# Reshaping a minibinder for a Capnocytophaga lipocalin-like protein

The starting design is a 67-residue minibinder that rests two helices and their neighboring loops against a lipocalin-like domain-containing protein from Capnocytophaga.

Target sequence: MRKLVGLAAVLALMGACSKKNASLEGNWKIGTITVNGKTQPLDDCTQKTYLSFGKDSITYHSFVAFDNCKENISSLAYVATSDSIKVTNELKRIERSHYQIKGDTLTITDEAEIRGQKLVSKVKLIRMTSDK

Starting binder: QRLKVSAEDIPFITRIIIDMYRDPLRKVYETLKAGEEVPEEVTEGYFGVEDAELLAEAMEALEEEAQ

Computed backbone of the complex, before any changes:
Amino acid sequence: MRKLVGLAAVLALMGACSKKNASLEGNWKIGTITVNGKTQPLDDCTQKTYLSFGKDSITYHSFVAFDNCKENISSLAYVATSDSIKVTNELKRIERSHYQIKGDTLTITDEAEIRGQKLVSKVKLIRMTSDK
Amino acid sequence: QRLKVSAEDIPFITRIIIDMYRDPLRKVYETLKAGEEVPEEVTEGYFGVEDAELLAEAMEALEEEAQ
Repeated sequence: MRKLVGLAAVLALMGACSKKNASLEGNWKIGTITVNGKTQPLDDCTQKTYLSFGKDSITYHSFVAFDNCKENISSLAYVATSDSIKVTNELKRIERSHYQIKGDTLTITDEAEIRGQKLVSKVKLIRMTSDK
Repeated sequence: QRLKVSAEDIPFITRIIIDMYRDPLRKVYETLKAGEEVPEEVTEGYFGVEDAELLAEAMEALEEEAQ
């Protein structure tokens, strides 16, 4: 009897850990961008920008006005924990960002240090839900 | 004393933001190289002037590493 109670609790905790990656998977449209607390404008092209999270990769779909809103696609490897994303960049360096999912909103936060000065960047993304 | 910006110090979301705002950031960089102050009209209200300068320097460091 004691073994059945203990096993159920352990299995529940293990299941919760694996669900975090499933929560990130999918397509997320750019909604709001702030840098050091200042909200940045989005034009009609950049409003189309979205991130696609797979099991082990993030695909960045960018659109820029000077290129007639042509889609540009790049992919990077990632792993996630409960509150952080580690992205392997093209130079094979690990870049860490914090993330939080609240309903259909994903918030990713970076703290960069550029010339000894701190830049806090936040991107809020909205889960893209199509008919499928 | 100014420290040189290195591309390896620029994290993921900051790189995304630099890519999305490349055009205004390039105008900022060109103004800085000319030795001029960057007025808010040049940034078109995208960033505070100091933050725009930092991001523009980071953008150039990323482009240098890509060559």

The binder's first helix lies against the target's strands, presenting Phe12, Ile13, Ile16, Ile17, Met20 and Tyr21. In the following loop, the binder's Phe47 covers target Val35 and Gln40, while the second helix meets the target around Arg115 and Leu119. Every verdict on binding here comes from a computed assessment of a predicted structure, with nothing measured.

## Phe47 to Ile

The binder carrying isoleucine in place of Phe47 is predicted to match the starting design. The loop gives up packing against target Val35 and Gln40 and leans on Lys38, while its backbone hydrogen bond moves from Lys38 to Gln40. The trade looks even, and phenylalanine stays.

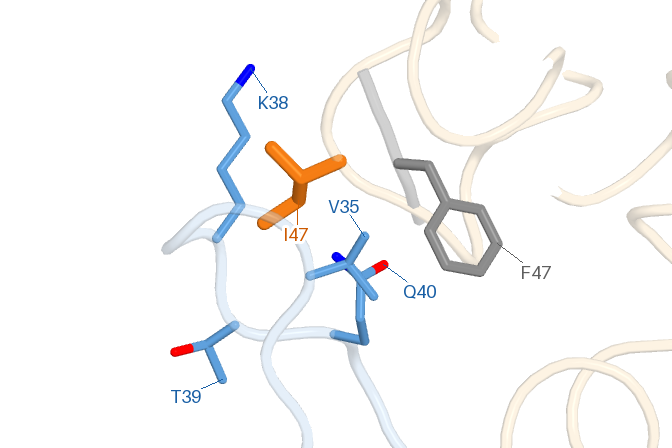
Isoleucine (orange) in place of Phe47 (gray), with target Val35, Lys38 and Gln40 in blue. The close-ups each come from a single predicted structure, whose polar contacts are dashed; the discussion ignores those that don't recur across predictions.

## Arg2 to Trp, Thr14 to Tyr

Tryptophan in place of Arg2, with tyrosine in place of Thr14, makes for a worse predicted binder. The tryptophan finds no stable partner. The tyrosine reaches target Ala112, Leu119 and Ser121, but backbone hydrogen bonds from binder positions 12 and 14 to target Asp110 disappear. The bulky ring may disturb how the helix sits.

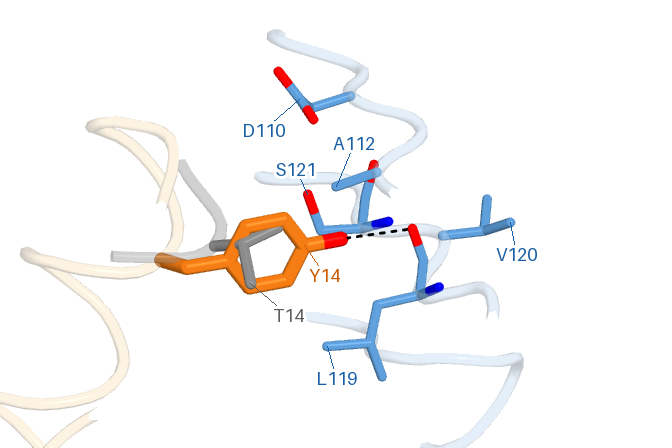
Tyrosine in place of Thr14, with target Asp110, Ala112, Leu119 and Ser121.

## Glu8 to Gln, Ile10 to Lys, Pro11 to Tyr, Glu65 to Asp

With glutamine, lysine, tyrosine and aspartate in place of Glu8, Ile10, Pro11 and Glu65, respectively, modelled affinity is lower. The salt bridge to target Arg93 passes from binder position 8 to 65, and the binder's Val5 loses its hold on target Ile114 and Arg115. A looser opening loop could be responsible, though no single replacement can be blamed.

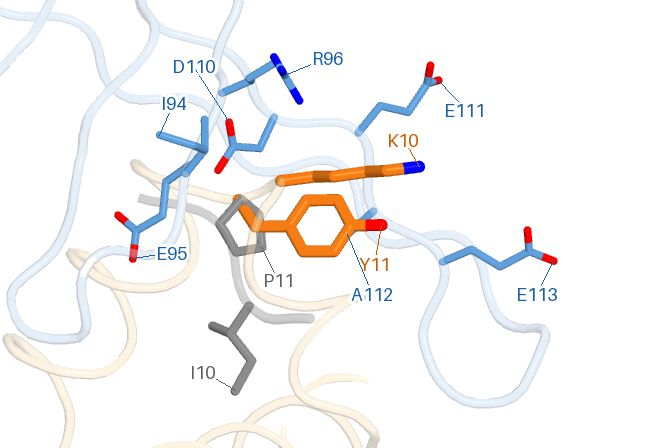
Tyrosine in place of Pro11 and lysine in place of Ile10, with target Arg96, Asp110 and Ala112.

## Ile10 to Val, Tyr21 to Phe

Per the model, valine in place of Ile10 and phenylalanine in place of Tyr21 probably leave affinity unchanged. Position 10 only grazes the target either way. Without its hydroxyl, ring 21 loses a hydrogen bond to the backbone of target Pro41, and it also leaves Ile33. A new bond from binder Asp19 to target Ser62 may compensate. The starting design remains the best so far.

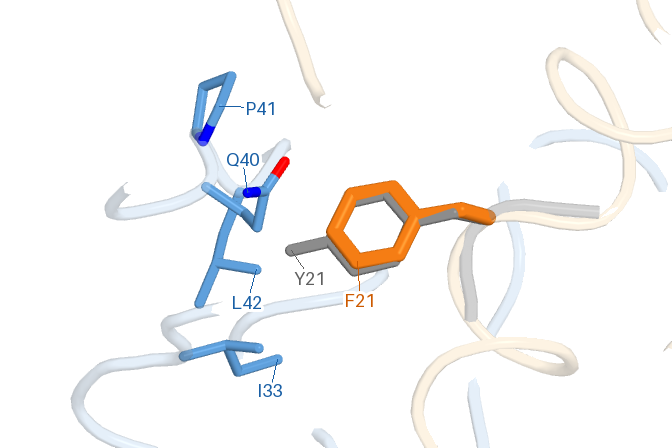
Phenylalanine in place of Tyr21, with target Ile33, Gln40 and Pro41.

## Gly48 to Glu, Glu50 to Tyr

Given glutamate in place of Gly48 and tyrosine in place of Glu50, the binder is expected to bind no differently. The glutamate settles against target Lys38, while position 50 still has no lasting contact. Touching a flexible lysine apparently adds little, and neither replacement is kept.

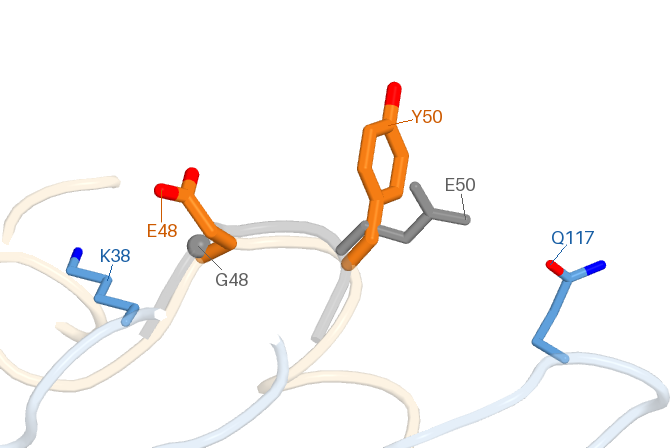
Glutamate in place of Gly48 and tyrosine in place of Glu50, with target Lys38 and Gln117.

## Phe12 to Trp

The variant with tryptophan in place of Phe12 is predicted to outperform the starting design by a wide margin. It keeps the contacts with target Ile58, Leu76 and Val87, and adds packing against Glu95 and a hydrogen bond to Ser97, though some backbone bonds to Asp110 go. This pocket has both greasy and polar walls, so it plausibly prefers a larger aromatic side chain with a polar group. This becomes the best design so far.

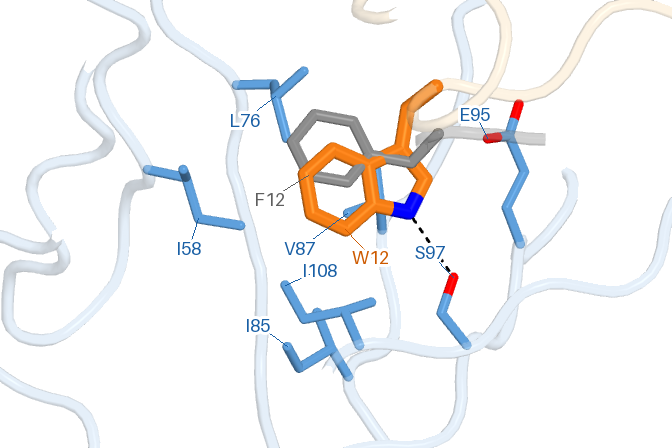
Tryptophan in place of Phe12, with target Ile58, Leu76, Val87, Glu95 and Ser97.

## Glu8 to Lys, Trp12 to Phe, Asp23 to Pro, Val28 to Ile

Lysine, phenylalanine, proline and isoleucine in place of Glu8, Trp12, Asp23 and Val28 make for a far worse predicted binder. Reverting position 12 shrinks the ring and removes the bond to target Ser97, and that reversal probably explains much of the drop. The lysine also brings a positive charge beside target Arg93, and the proline, although it touches target Phe66, may strain the helix.

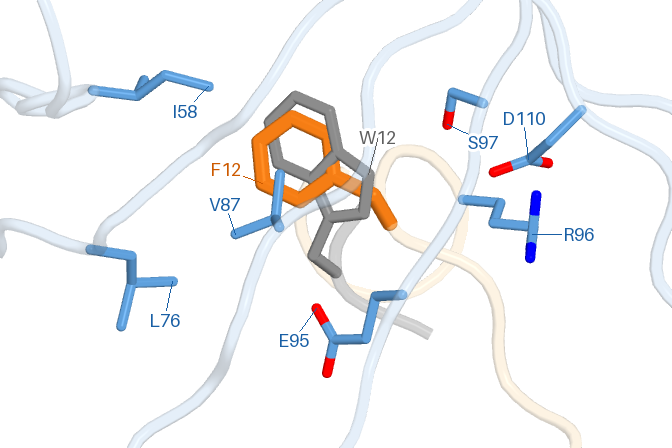
Phenylalanine in place of Trp12, with target Ile58, Val87, Glu95 and Ser97.

## Trp12 to Phe, Asp23 to Pro, Glu37 to Lys, Leu62 to Ala

With phenylalanine, proline, lysine and alanine in place of Trp12, Asp23, Glu37 and Leu62, computed affinity falls far below that of the best design so far. Ring 12 again loses target Leu76 and Ser97, while binder positions 37 and 62 have no stable target contacts. The binder's Glu8 is intact this time, which points toward the two replacements shared with the previous variant.

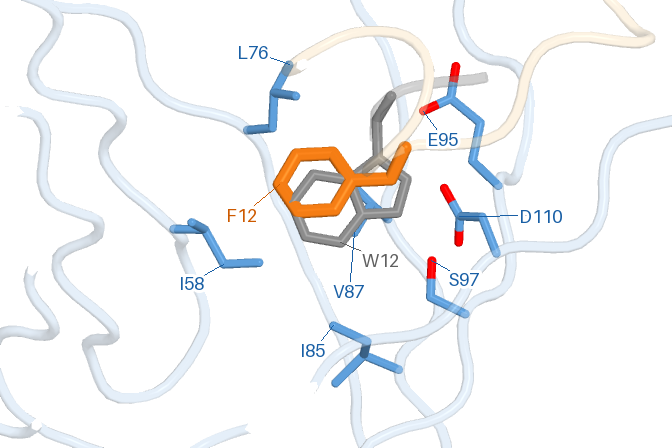
Phenylalanine in place of Trp12, with target Ile58, Leu76, Ser97 and Asp110.

## Gly45 to Ser, Leu54 to Phe, Glu57 to Arg, Glu65 to Asp

The model suggests that serine, phenylalanine, arginine and aspartate in place of Gly45, Leu54, Glu57 and Glu65 do not alter affinity. Binder positions 54 and 57 both release target Arg115, sacrificing a salt bridge, while the binder's middle loop gains backbone hydrogen bonds to target Lys38 and Gln40. These effects may cancel, and the variant is set aside.

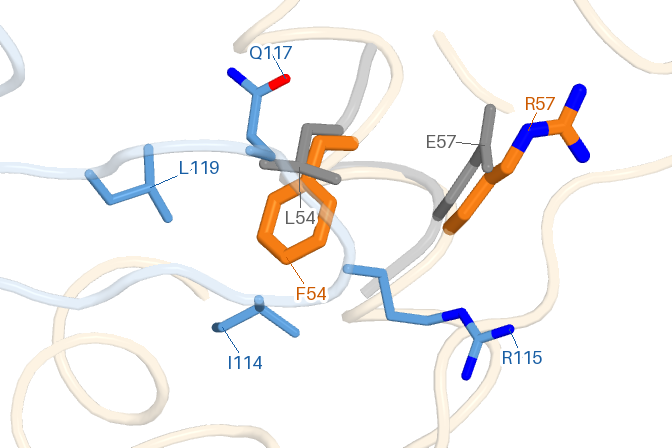
Phenylalanine in place of Leu54 and arginine in place of Glu57, with target Ile114, Arg115 and Leu119.

## Ile16 to Val, Met20 to Trp, Tyr21 to Trp, Leu55 to Phe

If the binder receives valine in place of Ile16, tryptophan in place of both Met20 and Tyr21, and phenylalanine in place of Leu55, it is expected to bind far worse. Its Trp20 gains a hydrogen bond to target Ser62, but position 21 loses its bond to target Pro41, and binder Asp19 loses one to target Tyr60. Two adjacent tryptophans may be too bulky here, although neither is tested alone.

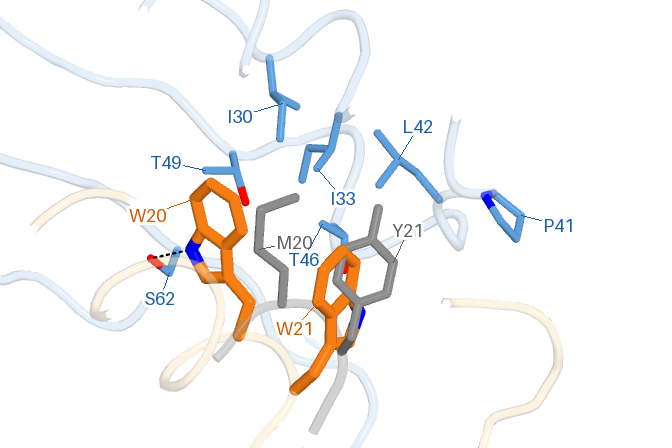
Tryptophans in place of Met20 and Tyr21, with target Ile33, Leu42, Thr49 and Ser62.

## Leu3 to Glu, Thr14 to Leu, Met20 to Gln, Tyr21 to Phe

Carrying glutamate, leucine, glutamine and phenylalanine in place of Leu3, Thr14, Met20 and Tyr21, the binder outperforms the best design so far in predicted binding. Where methionine offers only packing, the glutamine hydrogen-bonds to target Thr46, Thr49, Tyr60 and Ser62. Its amide can both donate and accept hydrogen bonds, which seems well suited to this cluster of hydroxyls.

Meanwhile, the leucine meets target Leu119, the phenylalanine trades its bond to target Pro41 for packing against Leu42, and position 3 keeps its backbone bond to target Arg115. The credit cannot be divided, and all four replacements carry forward.

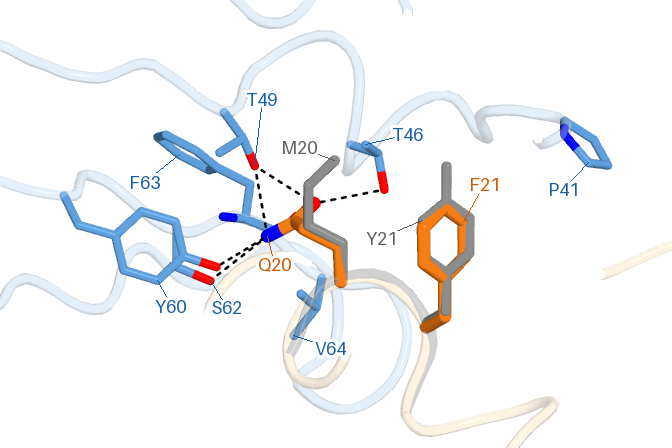
Glutamine in place of Met20 and phenylalanine in place of Tyr21, with target Pro41, Thr46, Thr49, Tyr60 and Ser62.

## Leu14 to Thr, Gln20 to Arg

Threonine in place of Leu14 and arginine in place of Gln20 yield a weaker modelled binder. Arginine still bonds to the same target hydroxyls, but threonine only brushes target Leu119, and binder Trp12 loses target Ile108. The cost could lie in lost packing, in burying a charge, or in both.

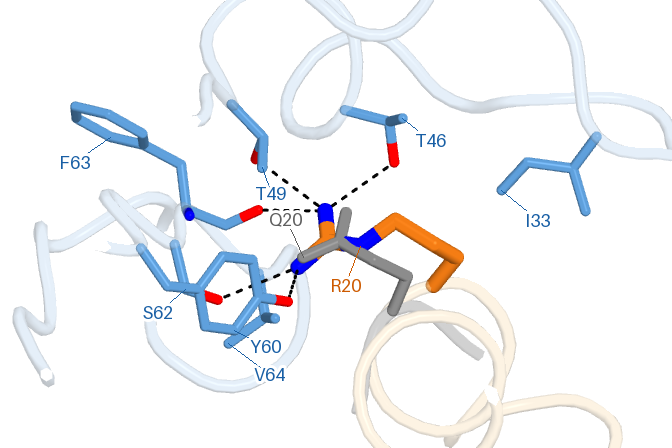
Arginine in place of Gln20, with target Thr46, Thr49, Tyr60, Ser62 and Phe63.

## Glu50 to Asp, Leu54 to Phe

With aspartate in place of Glu50 and phenylalanine in place of Leu54, predicted affinity is lower. Position 50 stays at the fringe, and the ring touches target Ile114, Gln117 and Leu119 just as leucine does. Apart from binder Val5 leaving target Ile114, the contacts offer little explanation.

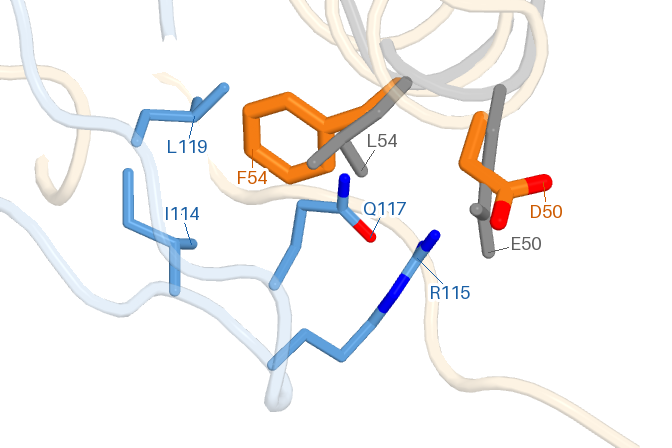
Phenylalanine in place of Leu54 and aspartate in place of Glu50, with target Ile114, Gln117 and Leu119.

## Ile10 to Val, Pro39 to Thr

According to the model, valine in place of Ile10 together with threonine in place of Pro39 probably boosts affinity. The contacts do not say why: position 10 still skims target Glu95 and Ile114, and position 39 has no steady partner before or after. Both replacements join the best design so far.

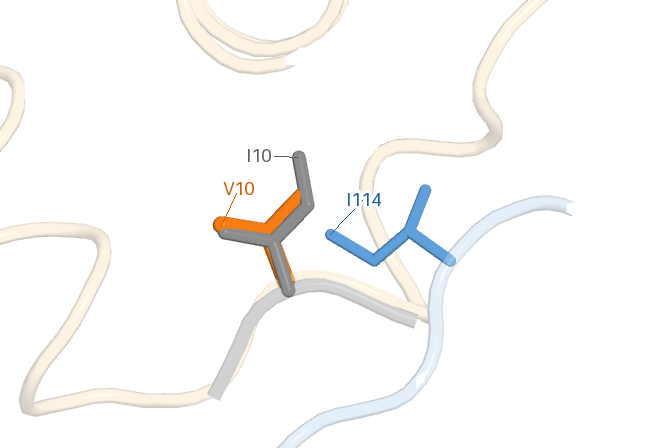
Valine in place of Ile10, with target Ile114.

## Asp23 to Met, Glu65 to Arg

Given methionine in place of Asp23 and arginine in place of Glu65, the binder is expected to bind about as well as before. Methionine extends the contact with target Phe66 to Ala65, and arginine turns a like-charge encounter with target Glu90 into a salt bridge. Such pairs often gain little when water competes for them, which may apply here. Neither replacement is kept.

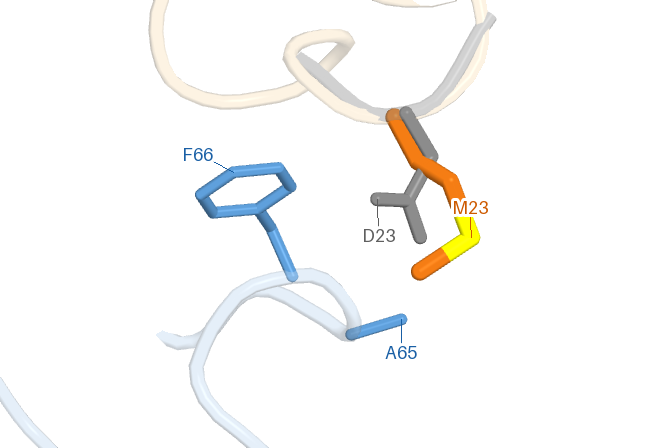
Methionine in place of Asp23, with target Ala65 and Phe66.

## Trp12 to Tyr

The variant with tyrosine in place of Trp12 matches the best design so far in computed binding. It retains packing against target Leu76 and the backbone bond to Glu95, but loses the other pocket contacts, including the bond to Ser97. Those contacts alone therefore cannot explain tryptophan's advantage over phenylalanine. An aromatic ring with a polar group may be what matters. Tryptophan stays.

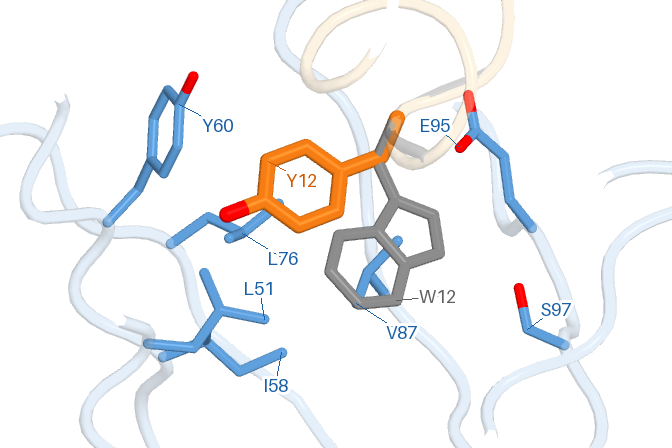
Tyrosine in place of Trp12, with target Ile58, Leu76, Glu95 and Ser97.

## Leu14 to Ile, Asp19 to His, Gln20 to Ile, Thr39 to Pro

Isoleucine in place of both Leu14 and Gln20, histidine in place of Asp19 and proline in place of Thr39 make for a poorer predicted binder. Its Ile20 lies against target Ile33 and Thr46 but cannot bond to the hydroxyl cluster, and the histidine drops the hydrogen bond to target Tyr60. Losing this polar network is a likely cause, though the other replacements may contribute.

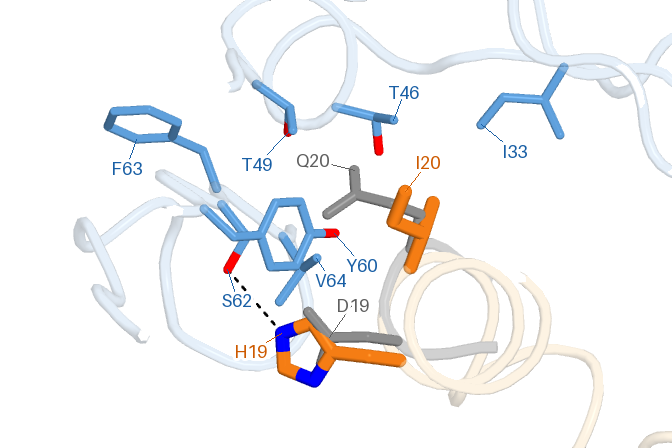
Isoleucine in place of Gln20 and histidine in place of Asp19, with target Thr46, Thr49, Tyr60 and Ser62.

## Val10 to Glu

With glutamate in place of Val10, modelled affinity drops. This previously marginal position forms a salt bridge with target Arg93 and a backbone bond with Arg96, but also approaches the negatively charged Glu95. The binder shifts: its Glu3, Val5 and Trp12 lose contacts with target Arg115, Ile114 and Leu76, respectively. The new interactions seem to draw it into a less favorable position.

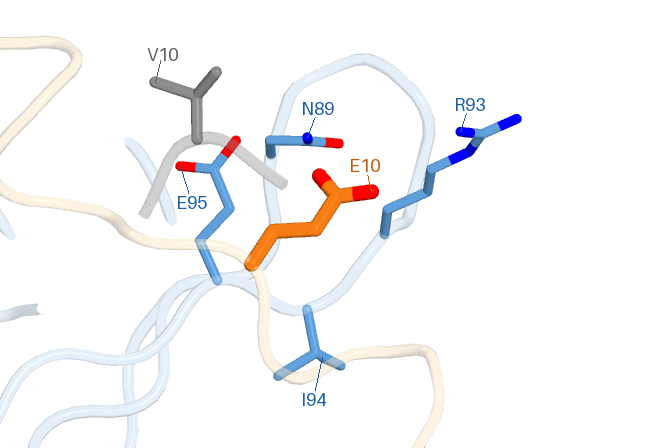
Glutamate in place of Val10, with the old binder laid onto the new pose beside target Arg93 and Glu95.

## Arg22 to Val

Per the model, valine in place of Arg22 probably makes no difference to affinity. The shorter side chain scarcely reaches target Phe66, suggesting that arginine's packing there contributes little. Arginine stays.

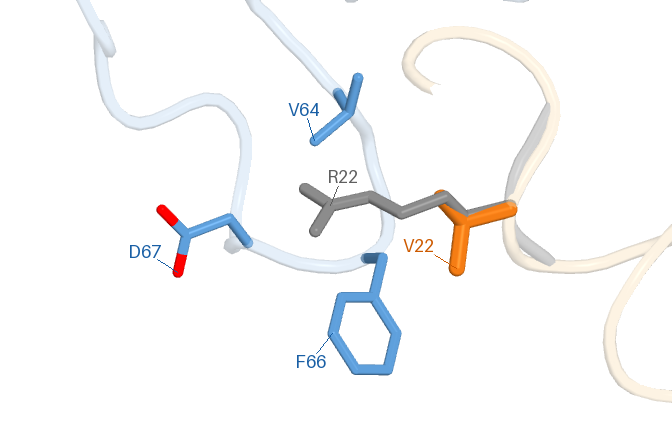
Valine in place of Arg22, with target Val64, Phe66 and Asp67.

## The final design

The best design overall: QREKVSAEDVPWILRIIIDQFRDPLRKVYETLKAGEEVTEEVTEGYFGVEDAELLAEAMEALEEEAQ

It carries glutamate in place of Leu3, valine in place of Ile10, tryptophan in place of Phe12, leucine in place of Thr14, glutamine in place of Met20, phenylalanine in place of Tyr21 and threonine in place of Pro39. Its interface is modelled with confidence, and it is predicted to bind far better than the starting design.

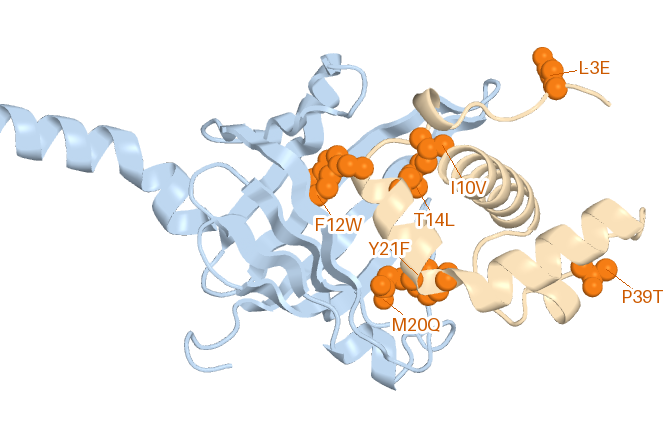
The final complex, with the target pale blue, the binder pale orange and side chains that differ from the start as orange spheres.

## What this target wants from a binder

The predictions most clearly favor tryptophan at binder position 12, in the pocket formed by target Ile58, Leu76 and Val87, with tyrosine a comparable alternative. They also favor a polar, uncharged glutamine at position 20, which joins binder Asp19 in bonding to the target's hydroxyl cluster, and leucine at position 14 against target Leu119. Those two preferences rest on combined replacements and are less certain.

Around these sites, the binder's Ile13, Ile16, Ile17, Phe21 and Leu54 supply hydrophobic packing. Changes tried at binder positions 22, 47 and 48 make little predicted difference.

The predictions argue against phenylalanine at position 12 and glutamate at position 10. More tentatively, they discourage tyrosine at 14, bulky, charged or purely hydrophobic side chains at 20, and proline within the first helix. Extra contacts are no guarantee of improvement: the favored designs keep that helix seated, with hydrophobic side chains on the target's greasy patches and polar ones among its hydroxyls.